# Side-chain replacements in a minibinder for a guanylate cyclase domain-containing protein

The target was a guanylate cyclase domain-containing protein from Flavobacteriaceae.

Target sequence: MNDISKIVELVEDYLLGDNSFPVRIREKREIKQDEFEILKKGIEKLCDYYKEEDFIPKRIALCFVDISNFFFVPNLSYSESEIERFEDYGIALSELGNKLFSKQSIR

Starting binder: ETLAAEYDRRIDLHARQVGGDPAAYAALRRRIREHQVKSREMKLQLARDLLALGDEVSIAAVGARLADIRRKHGLPPDELRALFKAIRELYKVQ

Predicted complex (target, then binder):
């Protein structure tokens, strides 16, 4: 029952907070694969929960306004494999954002 | 909103560091930046609209705004992935 509130906080922390992925990339800090998987699973749970809802916390909406910035990860701070991984993360998060904010199943 | 300028500066620095053709590298990165810059104003307006609203927002309304931004100014994911791959190949130019 309280899981959705914790999931909202987790997603906000990873996408908007001081230790968020966008901040870490700018500061040349580590992003672990398991952290991304936790975030991805969290957003997938939001998609399931909010499928039946009309409204969502605006803080979550703000997370996805500028999500495409992950696609432009600078190369100078990370290895080639890490850069490719972060670009894949950005594409994956953008697709999840599109799913979360689908107006409805378009028929 | 210095993100575009900071991105350009990093592109220039990287091209010099790897010894690649700066013009070819800049052209590929400019295509990505063009699409990002074209969407910037719509993204800023969406963010301002969201901040002016209450604590919860309509999923459908936000979704429509995000879809409009993608349709008008976004790169399709496959094209963006292809551009990143081309940029990475320029890093390995002999």
């Amino acid at each position: 029952m309280n899981d959705i509130s914790k999931i909202v906080e987790l997603v906000e922390d990873y996408l908007l907070g001081d230790n968020s992925f966008p901040v870490r990339i700018r500061e040349k800090r580590e992003i672990k694969q398991d952290e991304f998987e936790i975030l991805k699973k969290g957003i997938e749970k939001l998609c399931d929960y909010y499928k039946e809802e009309d409204f969502i916390p605006k803080r979550i909406a703000l997370c996805f306004v500028d999500i495409s910035n992950f696609f432009f990860v600078p190369n100078l701070s990370y290895s080639e494999s890490e850069i490719e991984r972060f670009e894949d993360y950005g594409i994956a998060l953008s697709e999840l954002g599109n799913k979360l904010f689908s107006k409805q199943s378009i028929r | 909103e210095t993100l575009a300028a900071e991105y350009d500066r990093r592109i220039d620095l990287h091209a010099r560091q790897v010894g690649g053709d700066p013009a070819a590298y800049a052209a590929l990165r400019r295509r990505i930046r063009e699409h990002q810059v074209k969407s910037r104003e719509m993204k800023l307006q969406l963010a301002r609209d969201l901040l002016a609203l209450g604590d919860e927002v309509s999923i459908a309304a936000v979704g429509a705004r995000l879809a409009d931004i993608r349709r008008k100014h976004g790169l399709p994911p496959d094209e963006l992935r292809a551009l990143f791959k081309a940029i990475r190949e320029l890093y390995k130019v002999q």

All structures and binding effects described here were computed rather than measured.

1. H14K/L53A left predicted binding about the same. On binder helix 1, K14 formed a salt bridge with target E80, where histidine had lacked a steady partner. Loop position 53 still hydrogen-bonded to target K58 through its backbone, which alanine supplies as well as leucine. The starting design remained the incumbent, the best design so far.

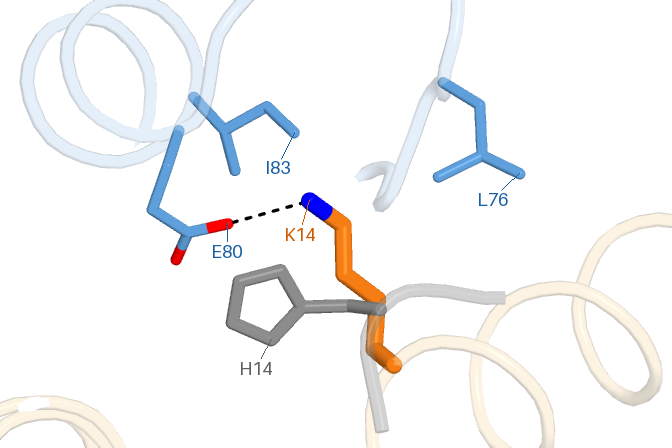
H14K near target L76, E80 and I83, with the old binder laid onto the new pose, the old side chain gray, the new one orange and target residues blue. Throughout, dashed lines are the polar contacts of just the one model drawn; some don't hold up in repeat predictions, and the text doesn't count them.

2. With L50K, the binder's engagement with the target was predicted to be severely impaired. L50, on binder helix 2, had rested against target A61 and L62, and the variant could not be placed reliably. A charge was probably costly against this nonpolar patch, and leucine stayed.

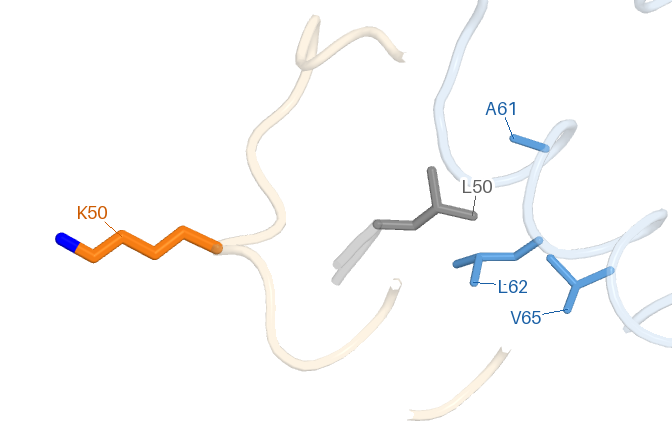
L50K laid onto the earlier design's pose, beside target A61, L62 and V65.

3. What L13K/A47P did to modelled binding was improve it. Position 13 on binder helix 1 had no lasting contact in either form, and position 47 on helix 2 only grazed target L62. Elsewhere, binder H35 and S39 gained hydrogen bonds to target N69 and D66, respectively. Proline may have adjusted the helix, but neither replacement could be credited alone. The variant became the incumbent.

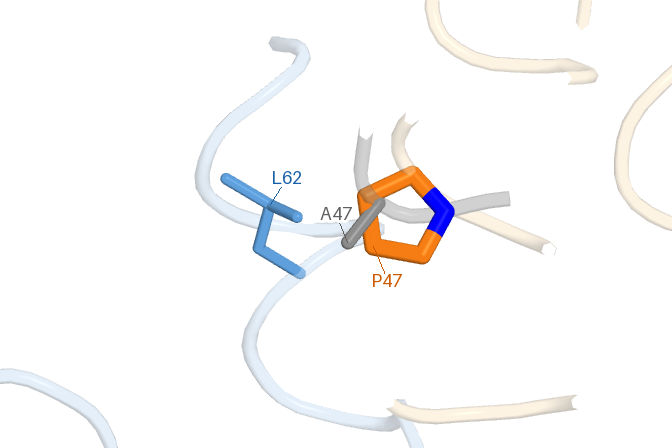
A47P beside target L62.

4. The Q36F variant looked like a better binder than the incumbent in the predictions. Q36, on binder helix 2, had no steady contact in the incumbent, whereas F36 lay against target N69 and F72. An aromatic ring plausibly covered the target's phenylalanine better than a polar amide could. Binder R40 also gained a salt bridge to target D66, and Q36F was carried forward.

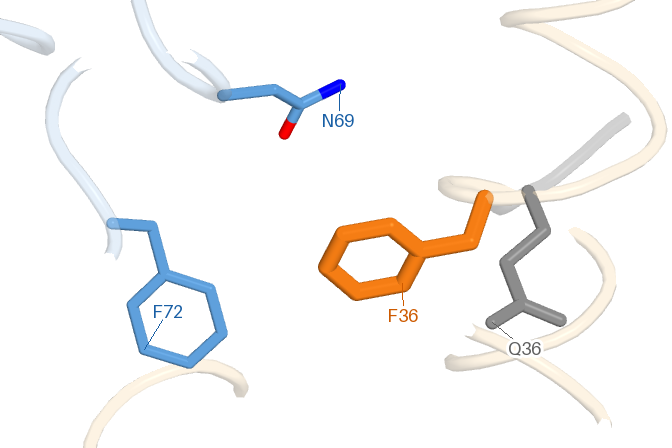
Q36F with target N69 and F72.

5. Taken as a pair, I59W/A67D was expected to bind far less tightly than the incumbent. On binder helix 3, I59 had nestled among target Y50, E53, D54, F55, I56 and F101. Tryptophan reached target L100 but lost Y50 and E53, suggesting a ring too large to sit in the same place. On the same helix, D67 brushed target K103 and may also have contributed. Both were discarded.

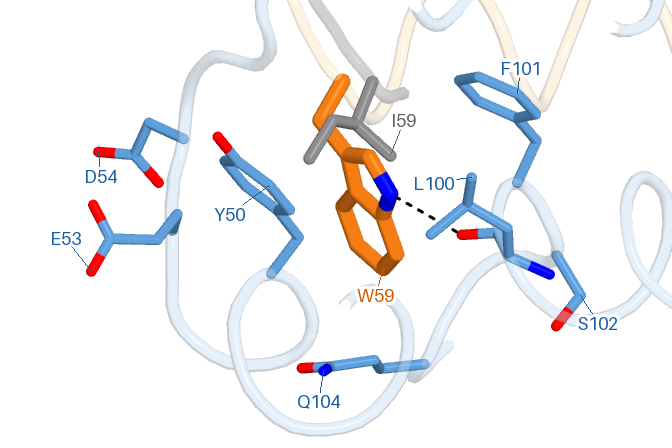
I59W among target Y50, E53, D54, L100 and F101.

6. A64I/R81M made the binder's predicted binding much worse, and the pair was dropped. A64 on binder helix 3 had lacked a steady partner, while R81 on helix 4 had formed a salt bridge with target D88 and leaned on I91. Methionine cannot supply that charge, a possible cause, though the modelled complex was too uncertain to show new contacts.

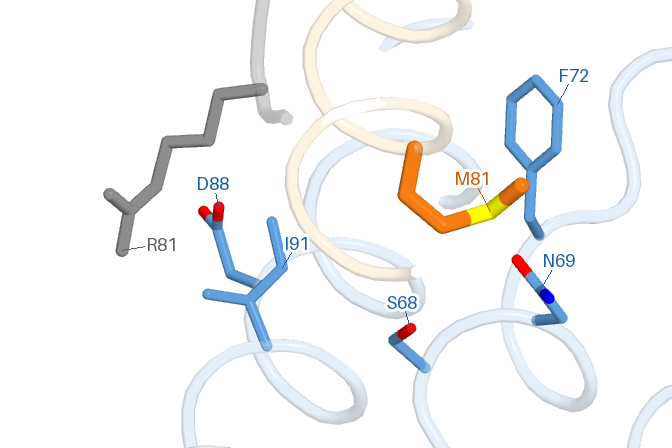
R81M laid onto the earlier design's pose, with target residues including D88 and I91.

7. Once the binder took on Y7I/H35F, its modelled engagement was greatly impaired. On binder helix 1, isoleucine lost tyrosine's contacts with target F72 and P74. On helix 2, F35 touched target N69 and F72 but could not keep histidine's hydrogen bond to N69, and binder F36 lost both partners. The new ring apparently did not repay these losses, and the incumbent stood.

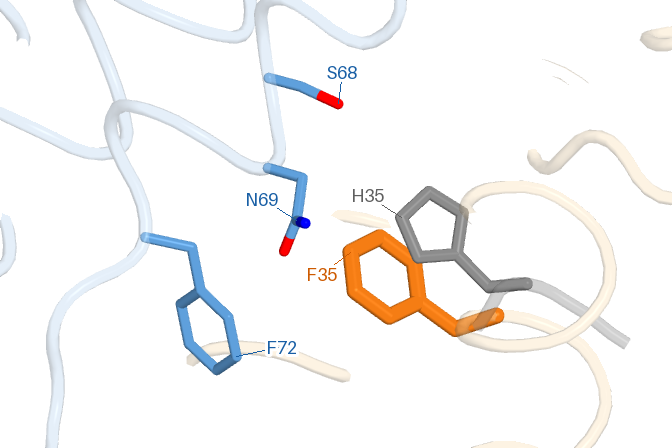
H35F with target S68, N69 and F72.

8. The effect of D55Q/R81N on computed binding was to reduce it sharply. In the binder loop, Q55 preserved the backbone hydrogen bond with target K58. Binder N81 still touched target I91 but lost the salt bridge to D88, and the binder shifted on the target. This again suggested that the arginine mattered, without isolating it. Neither replacement was kept.

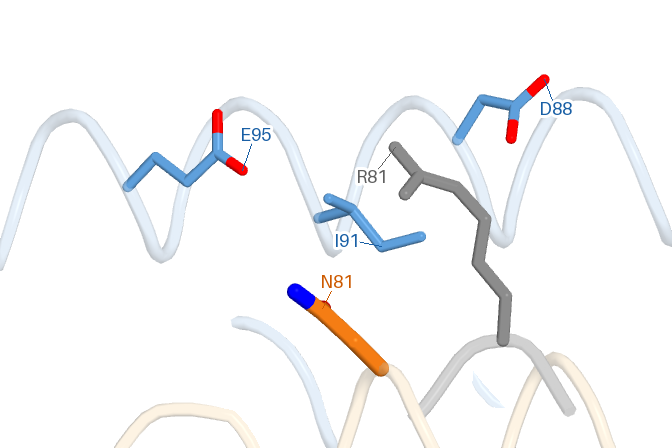
R81N with target D88, I91 and E95.

9. The K43Y variant looked like a worse binder in the model and was set aside. Tyrosine on binder helix 2 lay against target V65 and D66, as lysine had, but gave up the salt bridge to D66. Packing alone seemed a poor substitute for a polar partner to that carboxylate.

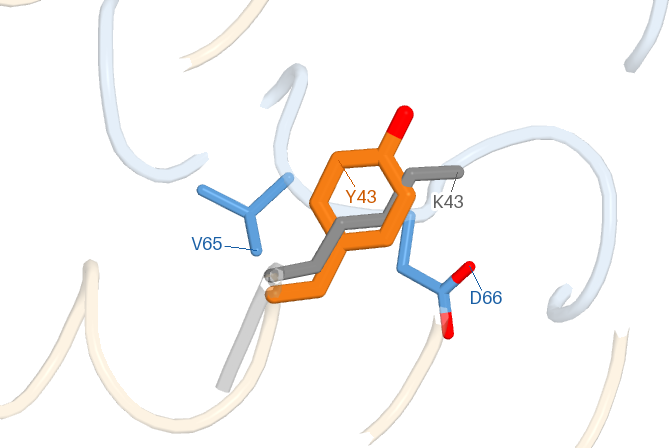
K43Y beside target V65 and D66.

10. Taken together, K38E/P47A was predicted to bind more tightly, and it became the incumbent. Both positions lay on binder helix 2, where 38 had no steady contact before or after. P47 had by now settled against target L62 and V65, while the restored alanine only skimmed L62. However, binder L50 gained contact with target A61, and binder L51 with target K58 and L62. Removing proline may have seated the helix better, though its share of the gain was unresolved.

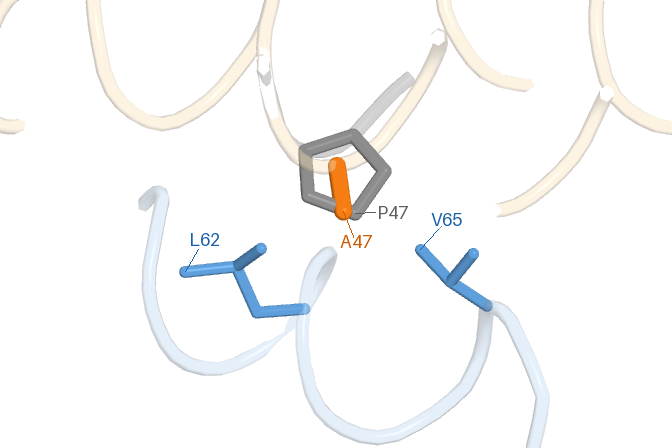
P47A beside target L62 and V65.

11. R40K/R88E made predicted binding far worse and was rejected. K40 on binder helix 2 kept the salt bridge to target D66. On helix 4, R88 had paired with target E80, E84 and E87, whereas glutamate touched target F72 and brought a like charge near E87. Charge reversal beside this acidic cluster was the likelier cause.

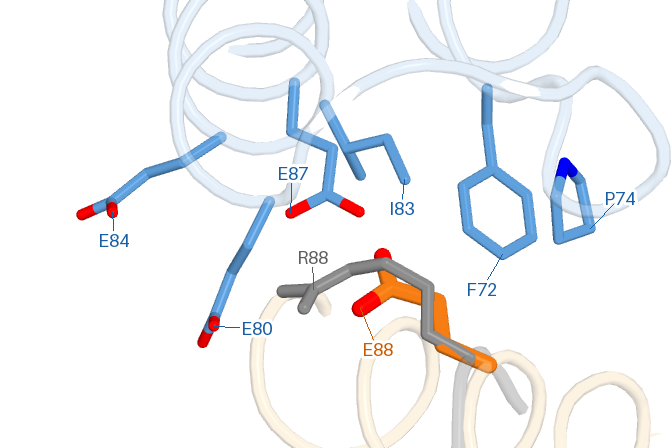
R88E with target F72, E80, E84 and E87.

12. With R81P/I87N, engagement was expected to be badly impaired. On binder helix 4, P81 retained contact with target I91 but lost the bridge to D88, while N87 retained target F72 but lost P74. Proline could have strained the helix, and asparagine probably suited those nonpolar partners less than isoleucine. The incumbent was unchanged.

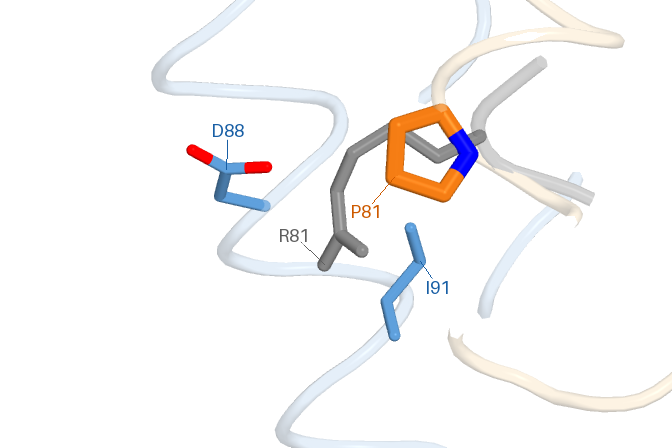
R81P beside target D88 and I91.

13. What E6W did to predicted binding was reduce it, so glutamate stayed. Neither side chain at this site on binder helix 1 held a steady target contact. Binder Y7 lost target F72 and binder I87 lost target P74, but the contacts did not reveal why.

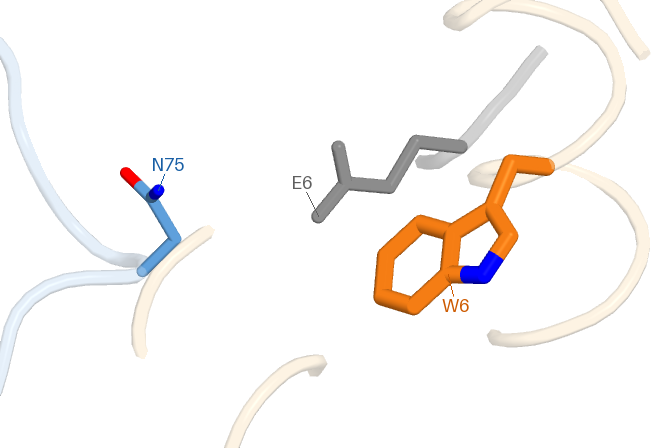
E6W with target N75.

14. In the predictions, R40H/K43H looked like neither a better nor a worse binder, and the incumbent was retained. Both histidines on binder helix 2 hydrogen-bonded to target D66 in place of salt bridges, and H43 still rested on target V65. Read alongside K43Y, this suggested that hydrogen bonds could satisfy the aspartate without formal charge pairing.

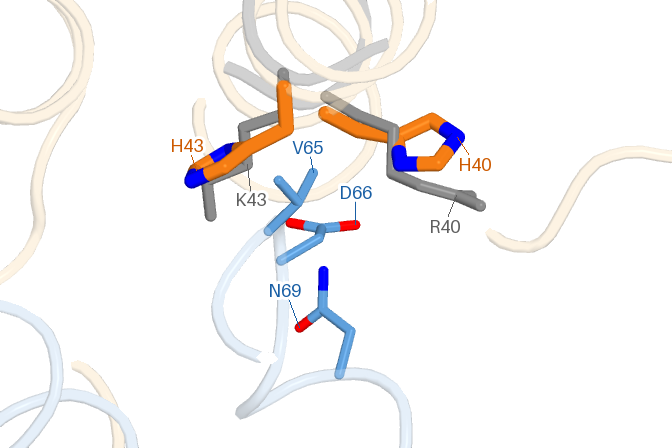
R40H/K43H with target V65, D66 and N69.

15. Taken as a whole, the L51K/L80P variant was predicted to bind much less tightly and was discarded. K51 on binder helix 2 kept leucine's contacts with target K58 and L62, and position 80 on helix 4 made only glancing contact either way. Nearby, binder P77 lost target I91 and E95. Proline may have distorted helix 4, although lysine beside target L62 could also have been costly.

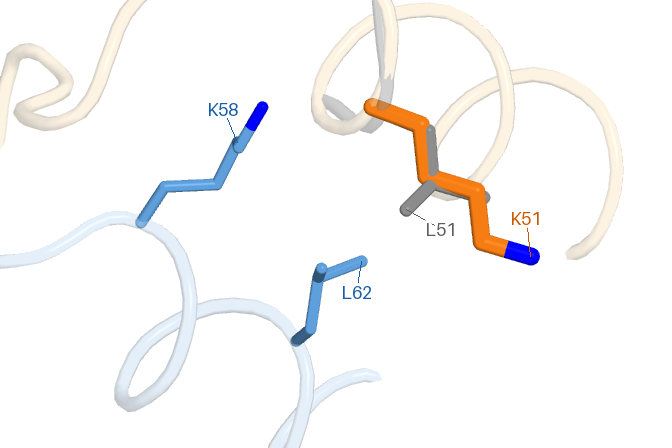
L51K beside target K58 and L62.

16. G63S/R88M made modelled binding worse and was not kept. On binder helix 3, glycine had scarcely reached target F101, while serine hydrogen-bonded to the target backbone at F101, S102 and K103. Binder M88 exchanged arginine's salt bridges for nonpolar contact with target F72, P74 and I83. The lost charge pairing may have outweighed the new bonds, though binder I59 also lost target F101.

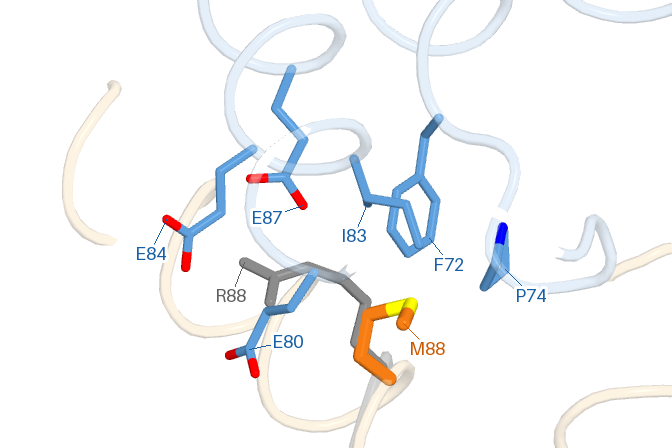
R88M with target F72, P74, E80, I83, E84 and E87.

The best design overall was variant 10, which differed from the start by L13K/Q36F/K38E and was predicted to bind far better.

Final binder: ETLAAEYDRRIDKHARQVGGDPAAYAALRRRIREHFVESREMKLQLARDLLALGDEVSIAAVGARLADIRRKHGLPPDELRALFKAIRELYKVQ

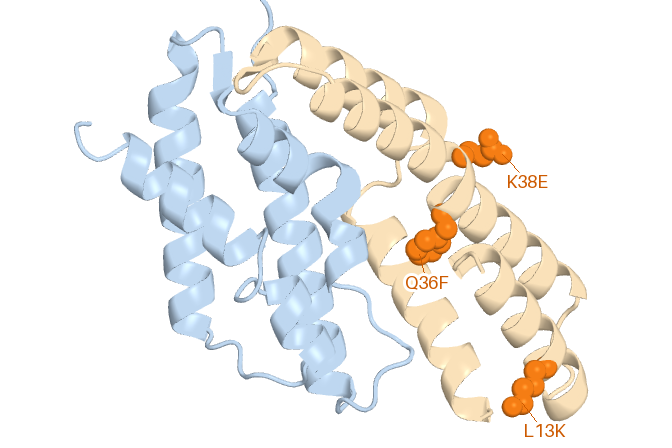
The final complex, with the target pale blue, the binder pale orange and side chains that differ from the start as orange spheres.

The predictions favored a binder with aliphatic side chains at L50, against target A61 and L62, and at I59, among target Y50, I56 and F101. Between them, the binder's loop and short strand made backbone hydrogen bonds to target K58 and I56. Around target F72 and P74, the favored surface was aromatic or nonpolar, supplied by binder Y7, F36, F84 and I87. Q36F was the only improvement isolated to one replacement.

The target's acidic residues were best served by arginine at binder 81, facing D88, and at binder 88, facing E80, E84 and E87, although that evidence came from paired replacements. Binder 40 and 43 could meet target D66 with either basic side chains or hydrogen-bonding histidines. The predictions disfavored lysine at binder 50, tyrosine at 43 and tryptophan at 6. Less certainly, they argued against extra bulk at 59, loss of Y7 or H35, and proline at 80 or 81.